The binder, a nanobody, covered a mostly helical surface on a SprT-like domain-containing protein from Gammaproteobacteria, where tyrosines and aliphatic side chains lie among lysines and glutamates. All structures and outcomes described here came from computation, and no affinity was measured.

Target sequence: MKLNDFEVLVSKPVYEKLVVEYGFLKQWRIDFDHAKKRAGMCQLEGKKISLSRHHISQNSVEMVTDTLLHEYAHAIAFELYQERGHGIVWQKIALTIGAKPKATGRFNLPDAPWALVHQCPKSKNIELLAYRYRRNKKITQFFLIGKPETKGELQYLSRDEYEAHLFLKSQTS

Starting binder: QVQLVESGGGLVQVGGSLRLSCVVSGSDLSKNFIGWYRQAPGKRREMVADIFPDGSLIYAGSVKGRFTISRDNAKKTSYLQMNNVKPEDTGVYYCRLVKSNQYWGQGTQVTVSS

Co-folded model of the target and the binder:
Amino acid sequence: MKLNDFEVLVSKPVYEKLVVEYGFLKQWRIDFDHAKKRAGMCQLEGKKISLSRHHISQNSVEMVTDTLLHEYAHAIAFELYQERGHGIVWQKIALTIGAKPKATGRFNLPDAPWALVHQCPKSKNIELLAYRYRRNKKITQFFLIGKPETKGELQYLSRDEYEAHLFLKSQTS
Amino acid sequence: QVQLVESGGGLVQVGGSLRLSCVVSGSDLSKNFIGWYRQAPGKRREMVADIFPDGSLIYAGSVKGRFTISRDNAKKTSYLQMNNVKPEDTGVYYCRLVKSNQYWGQGTQVTVSS
Repeated sequence: MKLNDFEVLVSKPVYEKLVVEYGFLKQWRIDFDHAKKRAGMCQLEGKKISLSRHHISQNSVEMVTDTLLHEYAHAIAFELYQERGHGIVWQKIALTIGAKPKATGRFNLPDAPWALVHQCPKSKNIELLAYRYRRNKKITQFFLIGKPETKGELQYLSRDEYEAHLFLKSQTS
Repeated sequence: QVQLVESGGGLVQVGGSLRLSCVVSGSDLSKNFIGWYRQAPGKRREMVADIFPDGSLIYAGSVKGRFTISRDNAKKTSYLQMNNVKPEDTGVYYCRLVKSNQYWGQGTQVTVSS
């Protein structure tokens, strides 16, 4: 959706509906950020909801509405129960206010820029472990589960470098 | 005006039972959150049991299988049945109603003695 339409099509209708039942939401603020890996975030102690400009611009009114309701469910769960995360309290509140009761949704997000890999020191073979939006500066202190001898064998490649490696491997096999 | 009055607190022996009552005036209980919370000295208030607007129940892990929350909508009363009480159950027990705002009772003391 267009970012300029967010207030009229999403924020105002959602707030006006929820504040009737949850008056404490008057103390909460909505900000925008430039996050690439998350659609929204709820800062509980600061009473602030942050929404990704990328998520809003790349998704439908329906999906952006669900993201906002997801973050409001965190605010409500915190105000009423001091609960954090996506446990049973959050799930029940999400259902009550019309958000999907799942921690993850199907969103159009930027691709994660980093591939966390294990490289065998003898064969030089590379195995993908995960894609990450952030690198862990302490990655050399980690190892594969059940294989402590692999300490220091984990590293990050850029996503482009990793995918180039896969392409070359598929052509030589 | 919404008011909540707890009763039934007191001294109870370890392994014993106690029933708390919360009478609500100025609101009904149906389609609202109604629940019980407790606060021990030096600790923050914690949820014990709650009834959601859809009638589903939730319990703190520490009381599951020992405590039972219920309500009587006609009497506008919520109950907390406390069975097999432990010393850790000692504290002030509060009733809470959520209807546009949060409403709290004054609390009732429960003391578990050996």

Residues are numbered sequentially along each chain, not by an antibody scheme. Each mutant was built on the baseline, the best design up to that point, and compared with it.

## Mutant 1: position 33

The first mutant had leucine in place of Phe33, a CDR1 residue that lay against the target's Tyr22 and Tyr81. Modelled in complex with the target, it seemed no different as a binder, and the baseline stood. Leucine reached only Tyr81, but the binder's Val98 picked up Tyr22, which may have compensated.

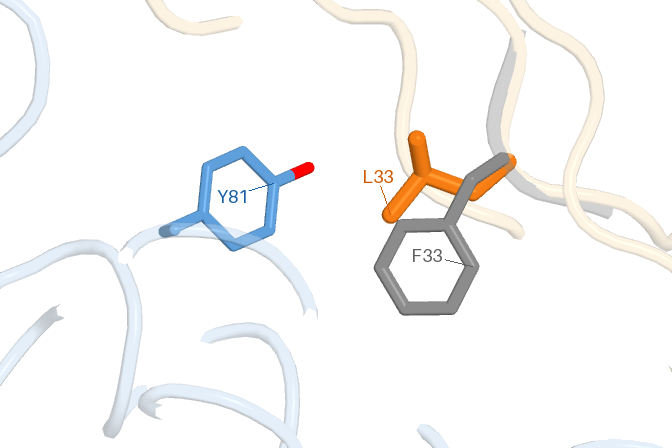
Leucine in place of Phe33 beside target Tyr81, with the old side chain in gray, the new in orange and target residues in blue. Dashes in these pictures mark polar contacts in a single prediction; the discussion ignores those that don't recur across predictions.

## Mutant 2: position 100

Isoleucine was tried in place of Ser100 in CDR3, which hydrogen-bonded to the target backbone at Val20 and, through its own main chain, at Gly23. The mutation rendered the binder less potent in the prediction and was dropped. No reliable pose emerged. Isoleucine has no hydroxyl and branches close to the main chain, so it may have suited this tight backbone contact poorly.

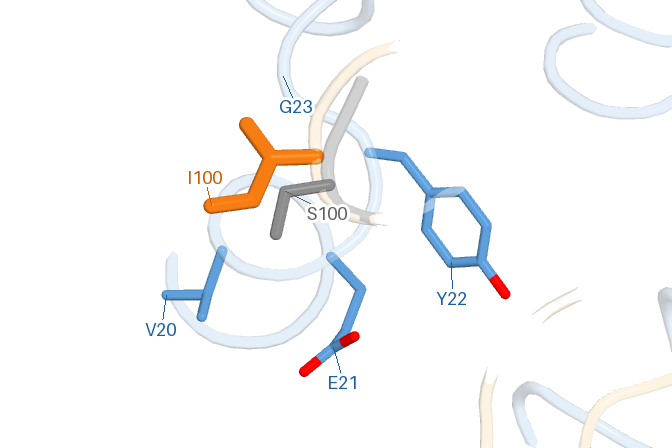
Isoleucine in place of Ser100, with target residues Val20 to Gly23.

## Mutant 3: position 52

This mutant carried asparagine in place of Phe52, whose ring extended from CDR2 to the target's Tyr81 and Lys92. The computed verdict was severe impairment, and phenylalanine stayed. The complex could not be modelled with confidence, but a small polar amide would probably be a poor cover for a tyrosine ring and the hydrocarbon stem of a lysine.

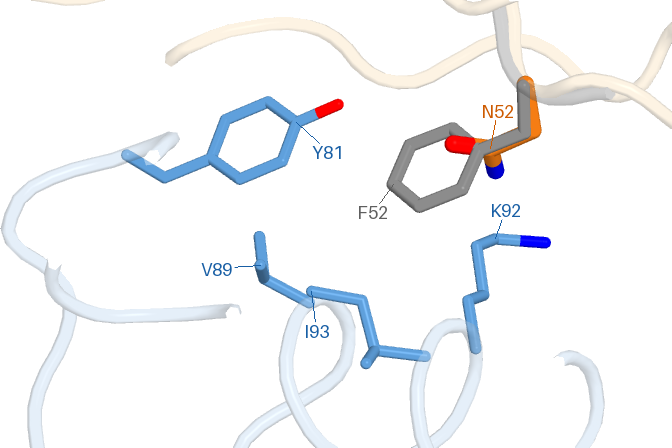
Asparagine in place of Phe52, overlaid on the earlier pose near target Tyr81, Val89, Lys92 and Ile93.

## Mutant 4: position 50

Asparagine was put in place of Asp50, a CDR2 residue that touched the target's Tyr81 and hydrogen-bonded to it. Predicted binding went down sharply, and the mutation was discarded. The mutant's position on the target was uncertain. Because the two side chains are nearly the same size, the loss suggested a need for the carboxylate, a stronger acceptor for a tyrosine hydroxyl than an amide.

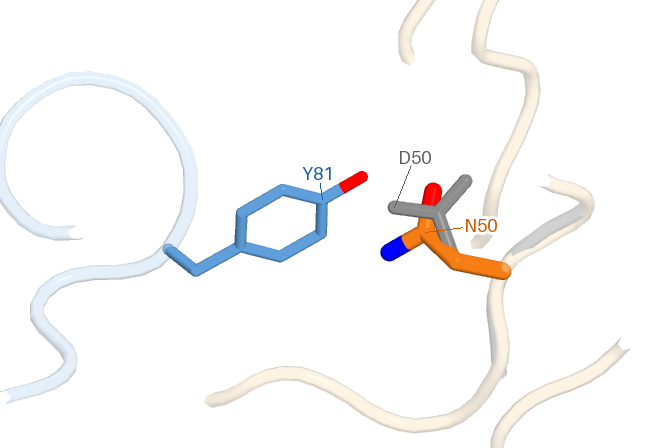
Asparagine in place of Asp50, overlaid on the earlier pose beside target Tyr81.

## Mutant 5: positions 54 and 58

Two CDR2 mutations were combined: asparagine in place of Asp54, which had no consistent contact with the target, and leucine in place of Ile58, which rested on the target's Ile88. The modelled variant appeared to be a stronger binder and became the baseline.

Asn54 likewise made no lasting contact, while Leu58 touched both Ile88 and Lys92. The binder's Phe52 and Pro53 reached the target's Ile93 and Thr96, respectively, and the backbone of binder Leu57 bonded to Lys92, although some contacts with target Leu80 were lost. CDR2 may have settled more closely against this helix, but neither mutation could be credited alone.

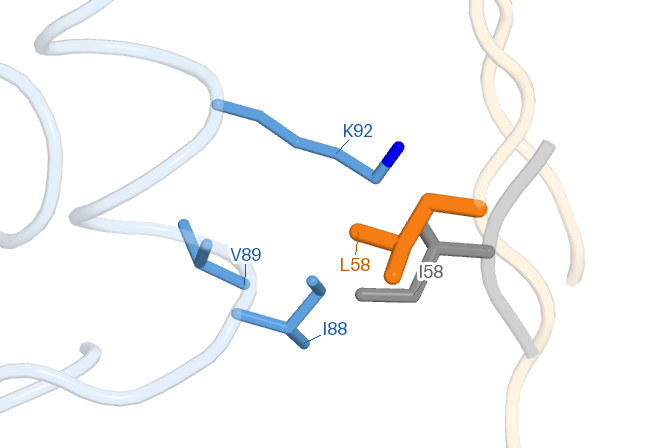
Leucine in place of Ile58, with target Ile88, Val89 and Lys92.

## Mutant 6: position 100

Tyrosine was introduced in place of Ser100, which in this baseline hydrogen-bonded to the target backbone at Val20, Glu21 and Gly23. This made the binder far more potent in the prediction, and the mutant became the baseline.

Tyr100 kept the main-chain bonds to Glu21 and Gly23, lay across Val19, Val20 and Gly23, and hydrogen-bonded to Lys26. The binder's Asn32 also gained a bond to Glu21. Unlike isoleucine, tyrosine branches farther from the main chain and ends in a polar group, which probably let it cover nonpolar surface while preserving the backbone pairing.

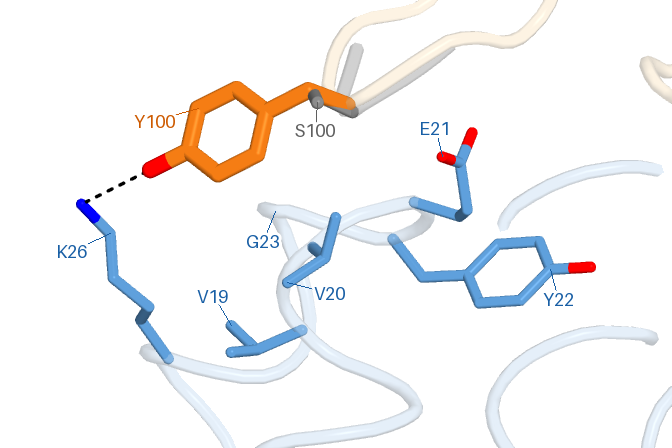
Tyrosine in place of Ser100, with the old binder overlaid on the new pose near target Val19 to Gly23 and Lys26.

## Mutant 7: position 56

Methionine was tested in place of Ser56, a CDR2 residue that only grazed the target's Lys92. The computed verdict was no change, and serine was retained. The longer side chain lay against the target's Lys92 and Leu95, but any benefit may have been offset by the cost of ordering a flexible chain.

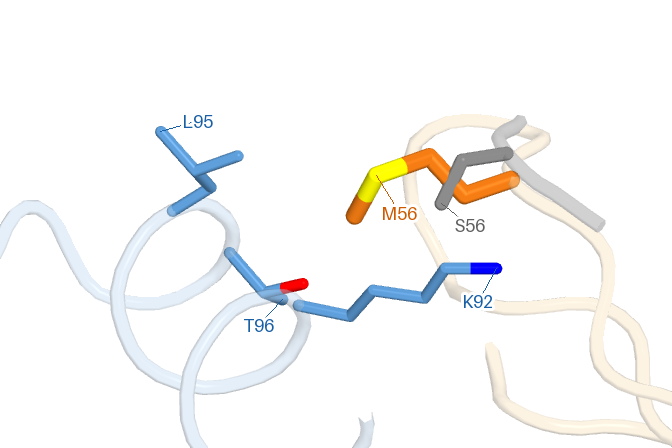
Methionine in place of Ser56, with target Lys92, Leu95 and Thr96.

## Mutant 8: position 33

This mutant had histidine in place of Phe33, which by now contacted the target's Tyr22, Leu80 and Tyr81. Predicted binding went up, and the mutation was carried forward. His33 kept all three contacts and added hydrogen bonds to both tyrosines, while the binder's Arg96 again packed against Leu80. Since leucine and phenylalanine had performed alike here, the advantage probably came from the polar ring nitrogens.

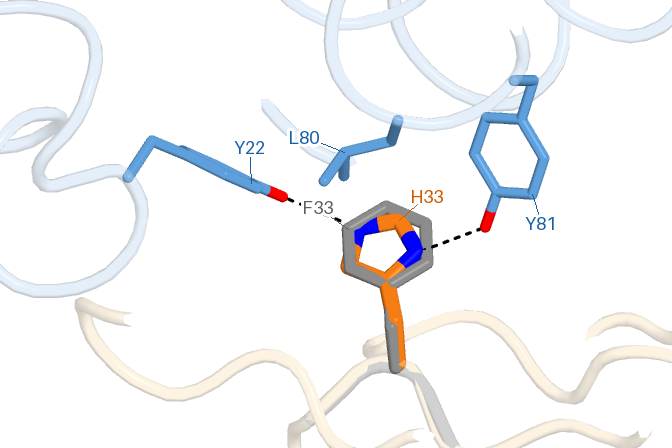
Histidine in place of Phe33, with the old binder overlaid on the new pose near target Tyr22, Leu80 and Tyr81.

## Mutant 9: position 52

Asparagine in place of Phe52 was tested on the updated baseline, where the ring touched the target's Tyr81, Lys92 and Ile93. In the modelled complex the variant seemed a much weaker binder, and it was set aside. Asn52 hydrogen-bonded to Tyr81 but lost all three packing contacts, and the binder's His33 stopped packing against Tyr81. One polar bond apparently could not replace the hydrophobic cover.

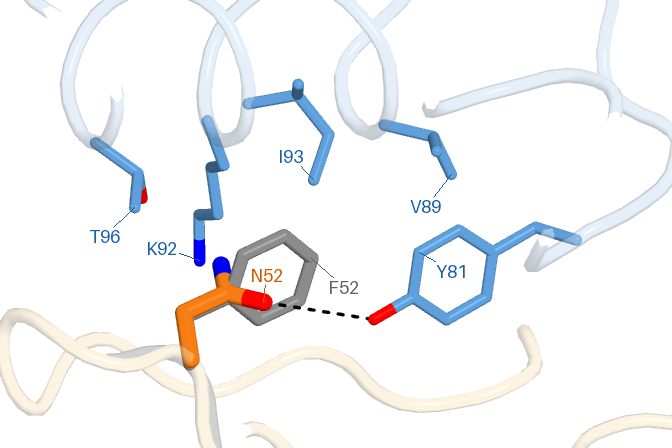
Asparagine in place of Phe52, with target Tyr81, Val89, Lys92, Ile93 and Thr96.

## Mutant 10: positions 53 and 96

Glutamate in place of Pro53 was paired with proline in place of Arg96. Pro53 had rested on the target's Thr96, and Arg96, in CDR3, had touched the target's Leu80 and bonded to its backbone. The pair was predicted to leave the binder far less potent and was not kept. No dependable pose was obtained. Either a new charge near the target helix or proline's restriction of the CDR3 backbone could have been responsible.

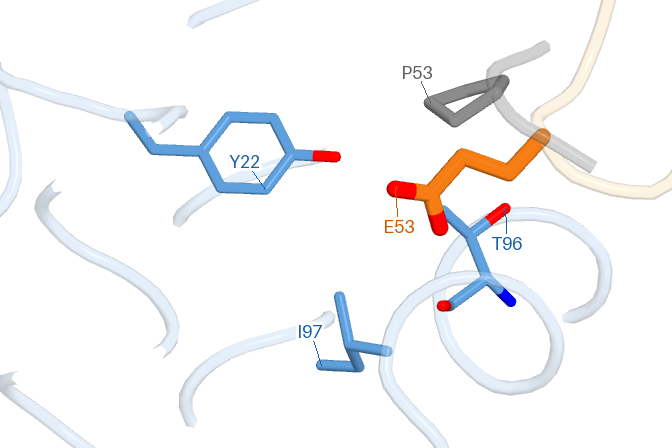
Glutamate in place of Pro53, overlaid on the earlier pose near target Tyr22, Thr96 and Ile97.

## Mutant 11: position 102

Histidine was put in place of Gln102, a CDR3 residue in contact with the target's Leu80. The computed verdict was impairment, so glutamine remained. His102 touched Leu80 as well, and the contacts did not explain the loss.

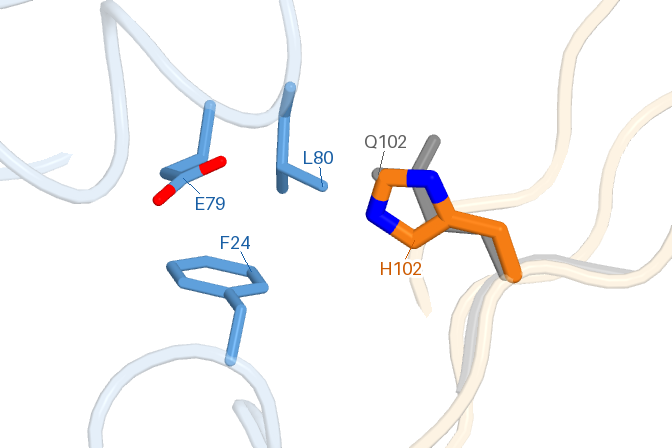
Histidine in place of Gln102, with target Phe24, Glu79 and Leu80.

## Mutant 12: positions 52 and 96

This mutant combined leucine in place of Phe52 with lysine in place of Arg96. The phenylalanine had contacted the target's Tyr81, Lys92 and Ile93, and the arginine had packed and hydrogen-bonded at Leu80. Predicted binding stayed flat, leaving the baseline unchanged. Leu52 kept Lys92 and Ile93, Lys96 scarcely reached Leu80, and the binder's Asn54 came against target Thr96. The arginine's bond to the target backbone thus appeared dispensable in this combination.

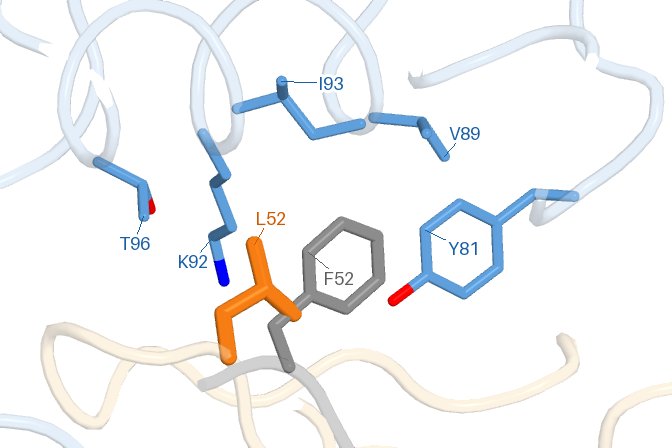
Leucine in place of Phe52 in the double mutant, with target Tyr81, Val89, Lys92, Ile93 and Thr96.

## Mutant 13: position 52

Leucine in place of Phe52 was then tested alone, removing the ring that met the target's Tyr81, Lys92 and Ile93. The modelled variant seemed to bind about as well as the baseline and was not adopted. Leu52 again held Lys92 and Ile93, while the binder's Met47 met Tyr81 and its Asn54 bonded to target Thr96. Together with the asparagine results, this suggested that the position needed hydrophobic bulk but not necessarily an aromatic ring.

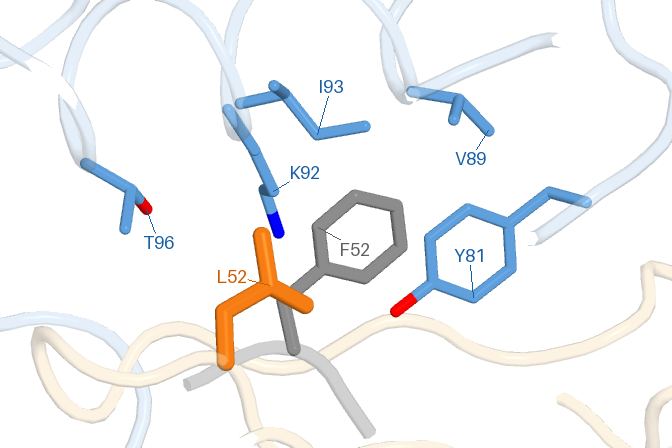
Leucine in place of Phe52 as a single mutation, with target Tyr81, Val89, Lys92, Ile93 and Thr96.

## Mutant 14: position 100

Aspartate was tried in place of Tyr100, which covered the target's Val19, Val20, Gly23 and Lys26 and hydrogen-bonded to Glu21, Gly23 and Lys26. The mutation lowered predicted potency, and tyrosine stayed. Only the main-chain bond to Gly23 survived. Aspartate was probably too short and polar to cover the valines, and it formed no salt bridge with Lys26.

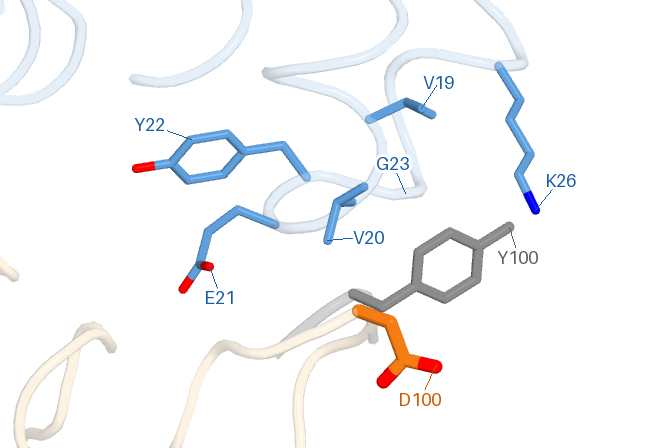
Aspartate in place of Tyr100, with target Val19 to Gly23 and Lys26.

## Mutant 15: position 32

Lysine was introduced in place of Asn32, a CDR1 residue hydrogen-bonded to the target's Glu21. The computed verdict was no change, and the baseline stood. Despite its opposite charge, Lys32 made only marginal contact with Glu21, which suggested that the original bond contributed little.

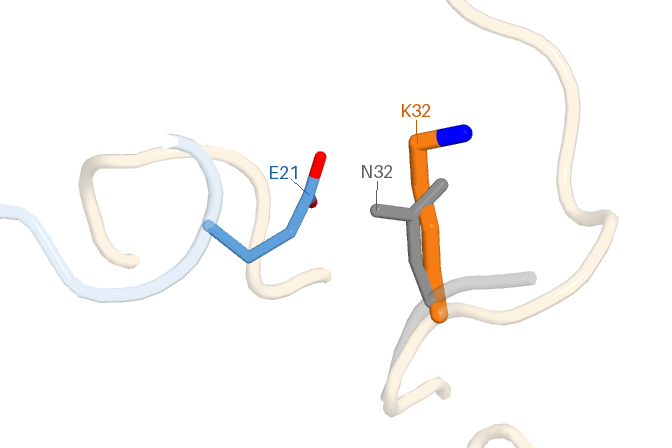
Lysine in place of Asn32, beside target Glu21.

## Mutant 16: positions 31 and 50

This mutant had leucine in place of both Lys31, a CDR1 residue with no stable target contact, and Asp50, which touched and hydrogen-bonded to the target's Tyr81. Predicted binding fell steeply, and neither mutation was kept.

Leu31 just brushed target Glu21, and Leu50 lay against Tyr81 without a hydrogen bond. The binder's Leu58 gained contact with Ile88, but its Asn32 and Val98 lost Glu21 and Tyr22, respectively. The earlier asparagine result made loss of the carboxylate the likelier cause, although an effect of Leu31 could not be excluded.

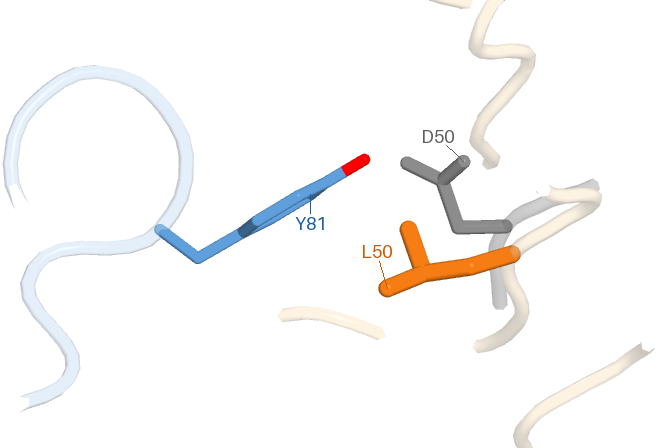
Leucine in place of Asp50, beside target Tyr81.

## Final design and target preferences

The best design was mutant 8, with histidine in place of Phe33, asparagine in place of Asp54, leucine in place of Ile58 and tyrosine in place of Ser100. Its interface was modelled with confidence, and it was predicted to bind far better than the starting design.

Final binder: QVQLVESGGGLVQVGGSLRLSCVVSGSDLSKNHIGWYRQAPGKRREMVADIFPNGSLLYAGSVKGRFTISRDNAKKTSYLQMNNVKPEDTGVYYCRLVKYNQYWGQGTQVTVSS

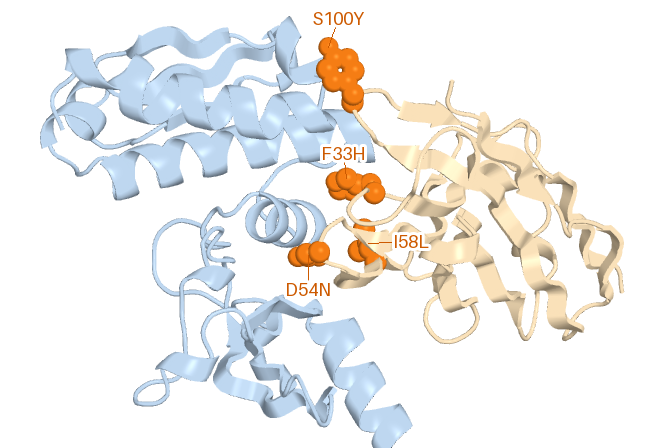
The final complex, with the target in pale blue, the binder in pale orange and the side chains that differ from the start as orange spheres.

Around the target's Tyr22 and Tyr81, the predictions favored side chains that both packed and hydrogen-bonded: histidine at binder position 33 and aspartate at 50. Against target Lys92 and Ile93 they favored a sizeable hydrophobic residue at 52, either phenylalanine or leucine, with Asn54 and Leu58 supported only as a pair. The largest predicted gain came from tyrosine at 100, which covered the target's Val19 and Val20, reached Lys26 and kept the backbone pairing. Beside target Leu80, glutamine was preferred to histidine at 102.

The predictions argued against removing the carboxylate at binder position 50, placing asparagine at 52, using isoleucine or aspartate at 100, and combining glutamate at 53 with proline at 96. Longer side chains at 32 and 56 brought no predicted benefit.